The starting design was a 68-residue minibinder lying across the strands of its target, a membrane-binding protein from Cytophagales.

Target: MTVSVSENEVLVVVNVEQLSLHGNQGQWYRGEEPFTGVSVRRFSNGQVKEKVEYLNGKRHGVRQKWFENGQPSYEAYYTDNRLNGVVKSWWWNGQLRSEGSFVVGKANGVQRQWYSDGALFKEMNIVQGREEGLQRAWRKNGKVYVNYEAKNGRIFGLKRTNLCYELNEENIQFDR

Starting binder: MSFFYTPDELDAIEARLRRRPNVLRVGRYLFFRADDDTLFAFDLETKELLVYSYEDGEWYPGVELPFQ

Modelled complex:
Amino acid sequence: MTVSVSENEVLVVVNVEQLSLHGNQGQWYRGEEPFTGVSVRRFSNGQVKEKVEYLNGKRHGVRQKWFENGQPSYEAYYTDNRLNGVVKSWWWNGQLRSEGSFVVGKANGVQRQWYSDGALFKEMNIVQGREEGLQRAWRKNGKVYVNYEAKNGRIFGLKRTNLCYELNEENIQFDR
Amino acid sequence: MSFFYTPDELDAIEARLRRRPNVLRVGRYLFFRADDDTLFAFDLETKELLVYSYEDGEWYPGVELPFQ
């Protein structure tokens, strides 16, 4: 389920500002300990913007986001910081924007996207991060403009680059 | 061809990043954090949005909109 709580434990819910990211370990800490519980981020009007579940400092369970109008905007499932399960997103008007499945951080299965009026935009078949099978996309008027079958095609969900390693959490400083 | 973003979304993201404070440009990339400390990189040449995986030490194609 969304939060793992033993029979004798109290669910810990914190504001996200109480957590600090230890980038070299990919763990969020509360004080001196890796955090287990739920973080909440809010809009300025106090409504919930985001909830994230953690286990031992890593994203584990559900991550949910909302628009300011209270409608869901994003829902994803994680195991040890990796996407694992269904990922959905929505348009502001409540229509589904995207839906796909991930297995241990890699896209797997049918991935779909829609235009904001509900028309199908894209349908991709992915096997463990790689295009396999029929890949299609449509214009808003329903006319297909991408239609090909992939075999050992483009890889999604895993990239390697030496430049990106140099710009990890520990090497990036942002002013407020 | 981005998996989770339309071309219009990517154009809007790029336009916002060019106006936004706290964006670091290194070569062809714009690095920034979303409100939730998720680390993103926008590739100005391919028009792709990448997200950093702390567990893997790798950059993956993004799956979420960084701005609401």
């Amino acid at each position: 389920m969304t939060v793992s709580v033993s029979e004798n434990e109290v669910l810990v819910v914190v504001n996200v500002e109480q957590l600090s990211l230890h980038g070299n370990q990919g763990q969020w800490y509360r004080g001196e300990e890796p955090f287990t519980g739920v973080s909440v981020r809010r809009f300025s009007n106090g409504q919930v913007k985001e909830k994230v579940e953690y286990l031992n400092g890593k994203r584990h369970g559900v991550r949910q986001k909302w628009f300011e109008n209270g409608q869901p905007s994003y829902e994803a499932y994680y195991t040890d910081n990796r996407l694992n399960g269904v990922v959905k997103s929505w348009w502001w008007n409540g229509q589904l924007r995207s839906e796909g499945s991930f297995v241990v951080g890699k896209a797997n299965g049918v991935q779909r996207q829609w235009y904001s009026d509900g028309a199908l935009f894209k349908e991709m078949n992915i096997v463990q991060g790689r295009e396999e099978g029929l890949q299609r996309a449509w214009r808003k008027n329903g006319k297909v403009y991408v239609n090909y079958e992939a075999k050992n095609g483009r890889i999604f969900g895993l990239k390697r680059t030496n430049l990106c390693y140099e710009l990890n959490e520990e090497n990036i400083q942002f002013d407020r | 061809m981005s998996f989770f973003y339309t071309p219009d979304e990517l154009d809007a993201i790029e336009a916002r990043l060019r106006r936004r404070p706290n964006v670091l440009r290194v070569g062809r990339y714009l690095f920034f954090r979303a409100d939730d400390d998720t680390l993103f990189a926008f590739d100005l040449e391919t028009k792709e949005l990448l997200v950093y995986s702390y567990e893997d030490g790798e950059w993956y194609p993004g799956v979420e909109l960084p701005f609401q």

The binder's N-terminal loop rested Phe3 and Phe4 on a patch including target Phe102 and Met124, while acidic residues elsewhere paired with target lysines and arginines. Nothing here was made or assayed; structures and outcomes alike were computed.

The first mutant changed proline 7 to glutamate and glutamate 55 to aspartate. Pro7 had grazed target Phe121, and Glu55 had formed salt bridges with target Lys58 and Arg82. The result was predicted to bind far more poorly than the start. It found no reliable pose, perhaps because the acid was shorter or the first helix had lost its rigid start.

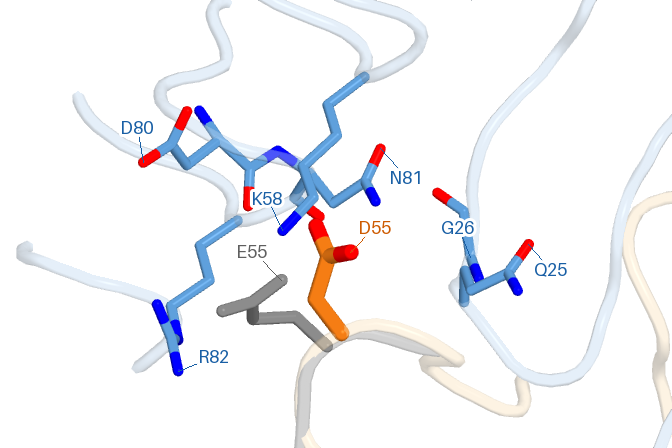
Glutamate 55 to aspartate, overlaid on the earlier pose near target Lys58 and Arg82, with the old side chain gray, the new orange and target residues blue. Each close-up shows one of several predicted models, with close polar atoms joined by dashes; the text counts only contacts that most of the models share.

Valine 23 to tyrosine came with glutamate 48 to tyrosine. Val23 had no lasting contact, while Glu48 had paired with target Arg154 and Lys159. Prediction placed this mutant far below the start. Its placement was uncertain, possibly for want of those charge pairs.

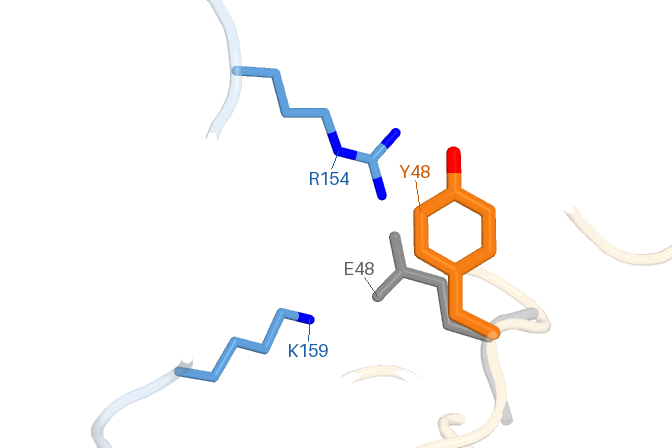
Glutamate 48 to tyrosine, overlaid on the earlier pose near target Arg154 and Lys159.

Glutamate 48 to arginine and glutamate 64 to lysine reversed two charges, the first facing target Arg154 and Lys159, the second target Arg63 and Lys65. This binder was expected to engage far less tightly than the start. No dependable pose emerged, plausibly because like charges repelled.

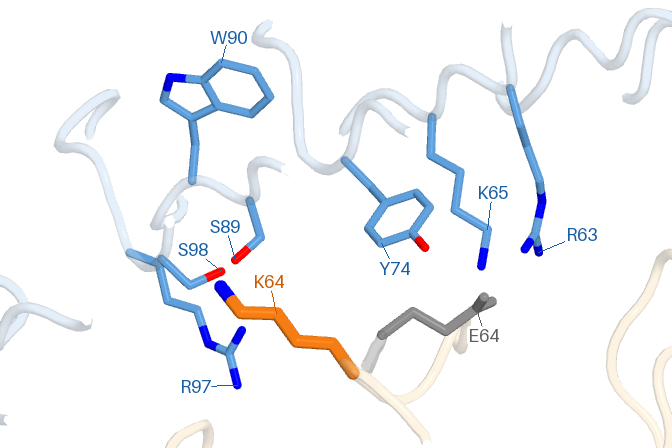
Glutamate 64 to lysine, overlaid on the earlier pose near target Arg63, Lys65 and Tyr74.

Threonine 6 to phenylalanine and proline 61 to leucine altered a loop residue touching target Phe121 and a strand residue touching target Gly157. In prediction, the mutant greatly outperformed the start, and both edits were carried forward. Phe6 nestled among target Trp91, Arg97, Gln113, Trp114, Tyr115 and Phe121, whereas Leu61 held no persistent contact. A ring filling an aromatic pocket was the likely reason, though neither edit was tried alone.

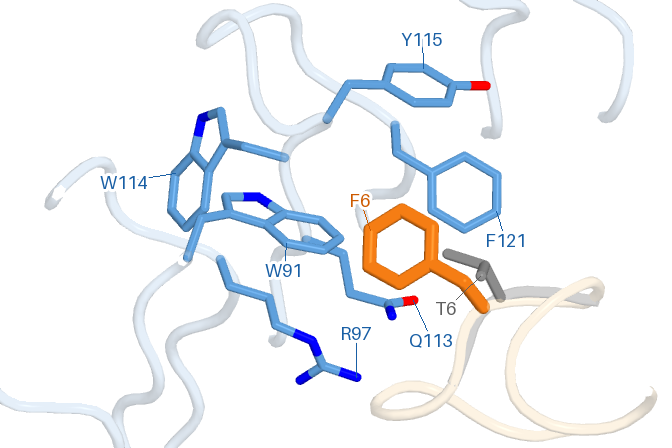
Threonine 6 to phenylalanine among target Trp91, Trp114, Tyr115 and Phe121.

Glutamate 55 to aspartate returned, with glutamine 68 to aspartate. Glu55 had lain against target Lys58, Asn81 and Arg82, and Gln68 against target Lys49. The pair was computed to be very harmful relative to the best design so far. The binder shifted, and Asp68 paired with target Lys49, but Asp55 only brushed target Arg82, suggesting insufficient reach.

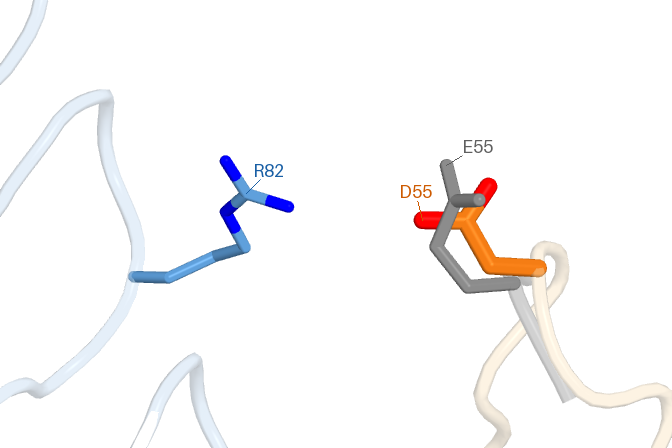
Glutamate 55 to aspartate near target Arg82, with the old binder overlaid on the new pose.

Phenylalanine 6 to methionine replaced the ring in the aromatic pocket, and leucine 65 to tyrosine replaced a residue skimming target Lys65 and Arg97. This was predicted to be a much poorer binder than the best design so far. Met6 kept only target Trp91 and Phe121, and Tyr65 found no partner. A flexible chain probably filled the pocket less well.

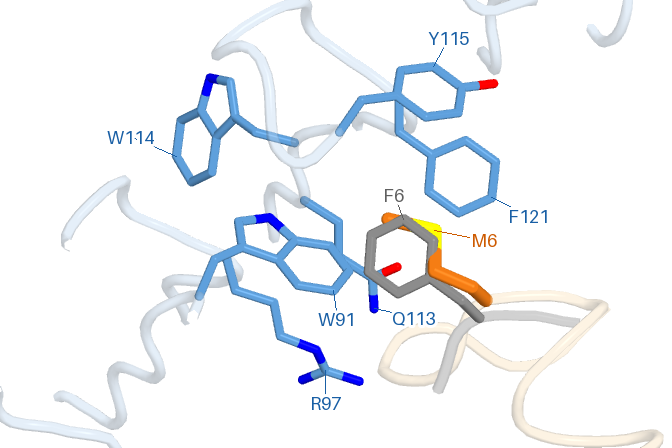
Phenylalanine 6 to methionine among target Trp91, Tyr115 and Phe121.

Phenylalanine 6 to glutamine revisited that pocket, alongside aspartate 37 to isoleucine, where the acid had lightly touched target Leu21. Computation put the mutant far below the best design so far. It could not be placed confidently; a polar amide may have suited the aromatic walls poorly.

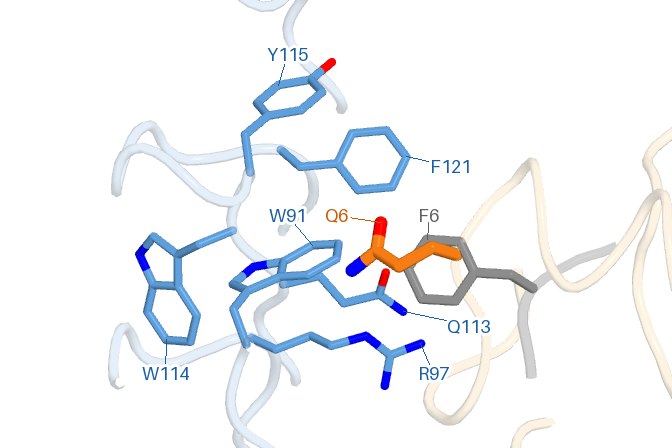
Phenylalanine 6 to glutamine among target Trp91, Trp114 and Phe121.

Next came aspartate 37 to phenylalanine, again beside target Leu21, and valine 63 to tyrosine. Val63 had touched target Phe102 and made a backbone hydrogen bond to target Tyr74. Modelled binding was much looser than for the best design so far. No clear pose formed, perhaps because one or both rings lacked room.

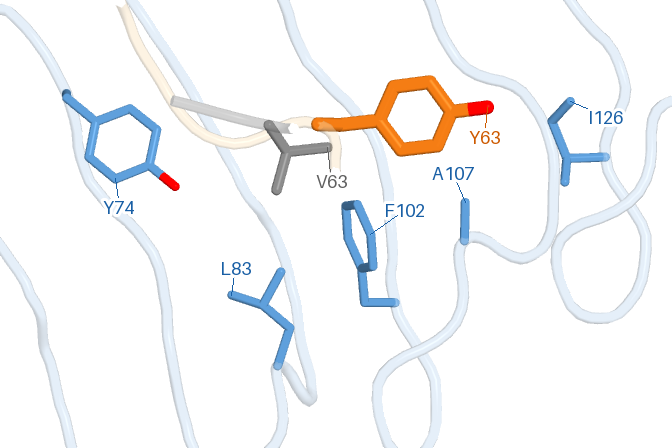
Valine 63 to tyrosine near target Tyr74, Leu83 and Phe102.

Phenylalanine 3 to tyrosine was paired with glutamine 68 to arginine. Phe3 had rested on target Phe102, Ala107, Gln111 and Met124, and Gln68 on target Lys49. The mutant was predicted to outperform the best design so far, and both edits were kept. In a shifted pose, Tyr3 retained those neighbours and added target Ile126. Arg68 made a backbone hydrogen bond to target Lys65, though it approached the like-charged target Arg97. Either new contact could have accounted for the gain.

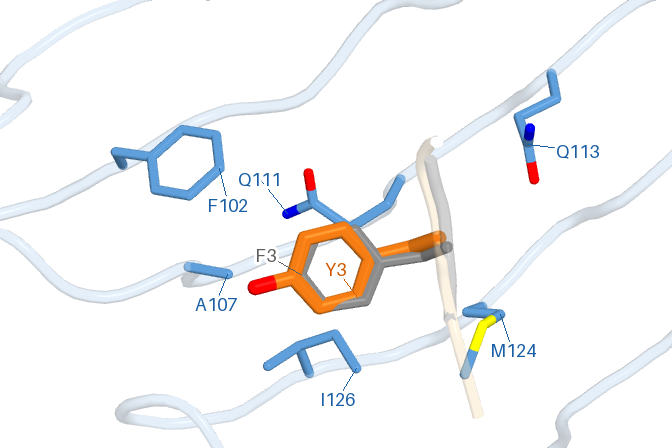
Phenylalanine 3 to tyrosine near target Phe102, Met124 and Ile126.

Glutamate 9 to tryptophan and glutamate 64 to aspartate altered the salt-bridge partners of target Arg97 and Arg63, respectively. The predicted effect was severely harmful compared with the best design so far. The pose became uncertain, plausibly because one acid was gone from the helix and the other was shortened.

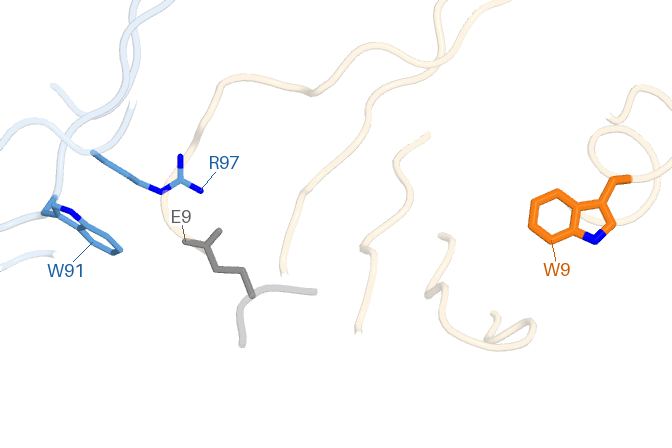
Glutamate 9 to tryptophan, overlaid on the earlier pose near target Trp91 and Arg97.

Phenylalanine 4 to glutamate accompanied tyrosine 60 to aspartate. Phe4 had pressed against target Tyr74, Ser89 and Arg97, and Tyr60 against target Lys106. The mutant was expected to be a far poorer binder than the best design so far. It lacked a trustworthy pose, suggesting that acids could not replace ring packing even beside basic residues.

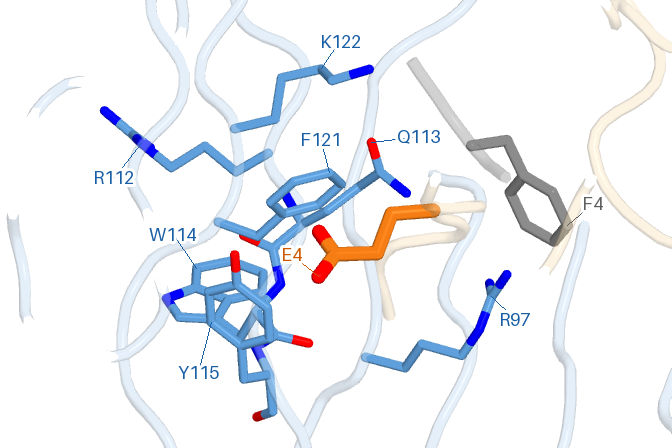
Phenylalanine 4 to glutamate, overlaid on the earlier pose near target Arg97 and Gln113.

Tyrosine 5 to phenylalanine and tyrosine 54 to histidine edited two loops. Tyr5 had made a backbone hydrogen bond to target Gln113, and Tyr54 had covered target Leu21, Gly23 and Gly26. Prediction ranked the pair far below the best design so far. The binder moved, Phe5 only grazed target Arg97 and Gln113, and His54 held no stable contact. The smaller, more polar histidine may have covered that patch poorly.

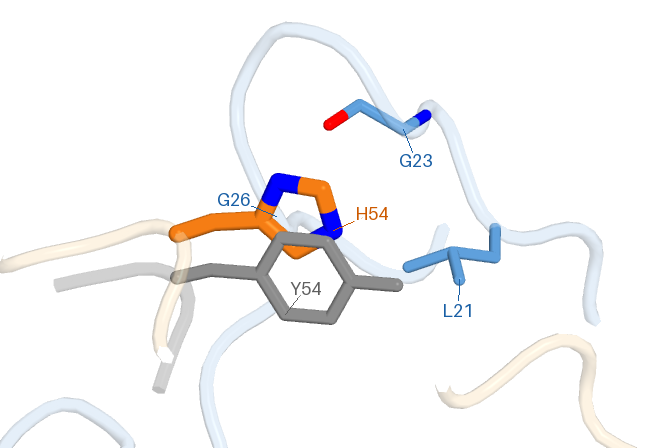
Tyrosine 54 to histidine near target Leu21, Gly23 and Gly26.

Phenylalanine 6 to isoleucine and proline 7 to alanine changed the pocket residue and its neighbour, both of which had touched target Phe121. This binder was computed to engage far less tightly than the best design so far. Its position was unresolved; a branched aliphatic chain probably could not mimic a flat ring, and alanine may have loosened the backbone.

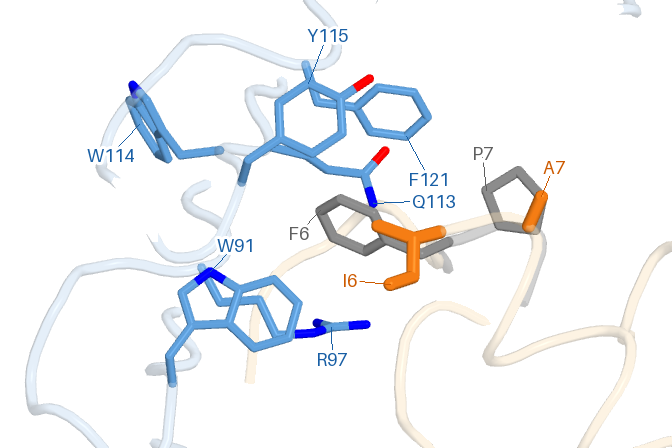
Phenylalanine 6 to isoleucine and proline 7 to alanine, overlaid on the earlier pose near target Trp91 and Phe121.

Tyrosine 3 to leucine and valine 63 to aspartate replaced two residues that had leaned on target Phe102. In prediction, the mutant greatly underperformed the best design so far. The pose shifted and Leu3 lost target Phe102 and Ala107, while Asp63 gained a salt bridge to target Arg63 and hydrogen bonds to target Tyr74 and Tyr78. These apparently did not repay the lost packing or the cost of stripping water from an acid.

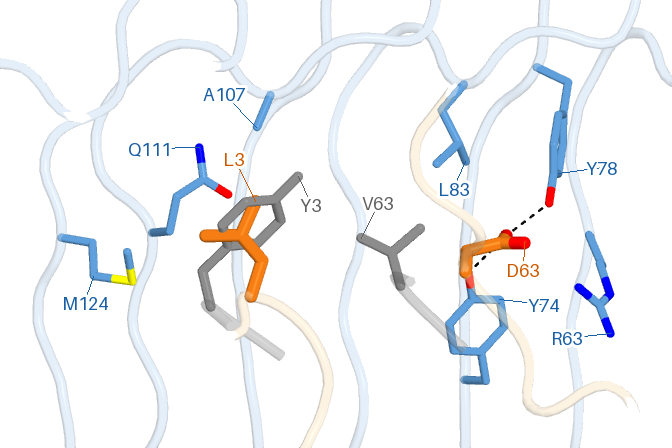
Tyrosine 3 to leucine and valine 63 to aspartate near target Arg63, Tyr74 and Met124.

Phenylalanine 6 to threonine restored the original residue at the aromatic pocket, while tyrosine 54 to glutamate replaced the ring over target Leu21, Gly23 and Gly26. Together they were predicted to be very harmful relative to the best design so far. No convincing pose remained, probably because two packing surfaces were removed at once.

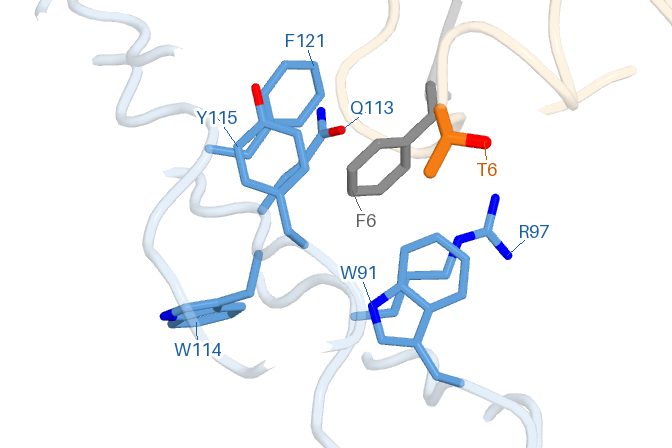
Phenylalanine 6 to threonine among target Trp91, Tyr115 and Phe121.

Arginine 33 to methionine came with glutamate 55 to asparagine. Arg33 had brushed target Leu21, and Glu55 had contacted target Lys58, Asn81 and Arg82. The prediction was for a much poorer binder than the best design so far. Met33 made no lasting contact and Asn55 kept only target Asn81, so the missing salt bridge to target Lys58 was a plausible cause.

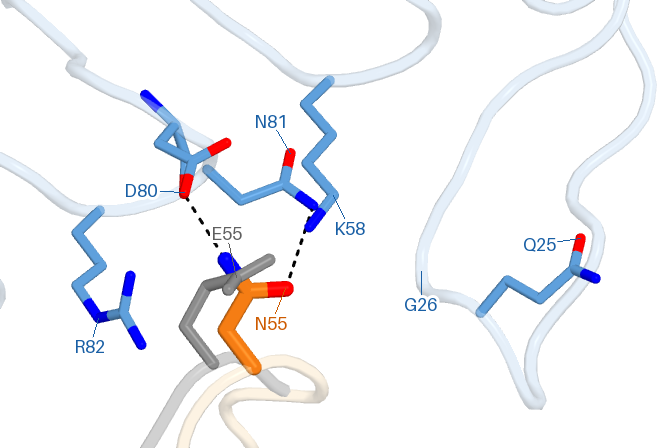
Glutamate 55 to asparagine near target Lys58, Asn81 and Arg82.

Aspartate 36 to leucine and glutamate 64 to arginine replaced both acids that had paired with target Arg63. Computation placed this mutant far below the best design so far. It had no well-defined pose, likely because attraction there had given way to repulsion.

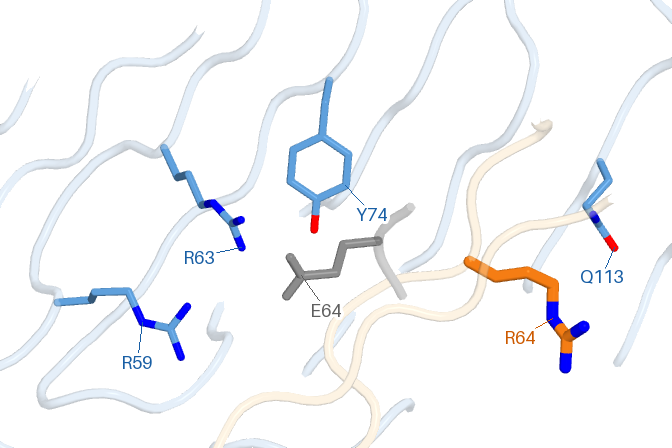
Glutamate 64 to arginine, overlaid on the earlier pose near target Arg59, Arg63 and Tyr74.

The best design overall combined phenylalanine 3 to tyrosine, threonine 6 to phenylalanine, proline 61 to leucine and glutamine 68 to arginine. It had a confidently modelled interface and was predicted to bind far better than the start.

Final binder: MSYFYFPDELDAIEARLRRRPNVLRVGRYLFFRADDDTLFAFDLETKELLVYSYEDGEWYLGVELPFR

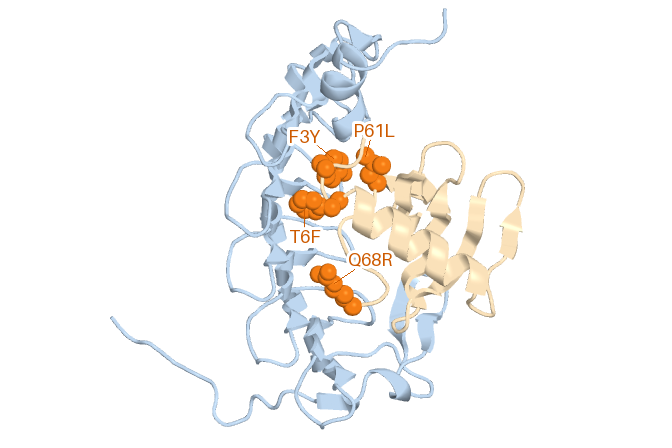
The final complex, with the target pale blue, the binder pale orange and side chains differing from the start as orange spheres.

Because edits always came in pairs, each position's role remained an inference. The predictions favored an aromatic N-terminal loop on the binder: Phe6 in the pocket lined by target Trp91, Trp114, Tyr115 and Phe121, Tyr3 across target Phe102, Met124 and Ile126, and Phe4 against target Tyr74 and Arg97. Elsewhere they favored keeping binder Tyr54 over target Leu21 and a compact, nonpolar Val63 beside target Phe102.

They also favored binder acids facing the target's bases: Glu9 at Arg97, Glu55 at Lys58, and Asp36 and Glu64 at Arg63. The edits to avoid, by these predictions, were those that shortened, neutralized or reversed these acids, traded the interface rings for aliphatic or smaller polar side chains, or put bulk or charge at binder position 63.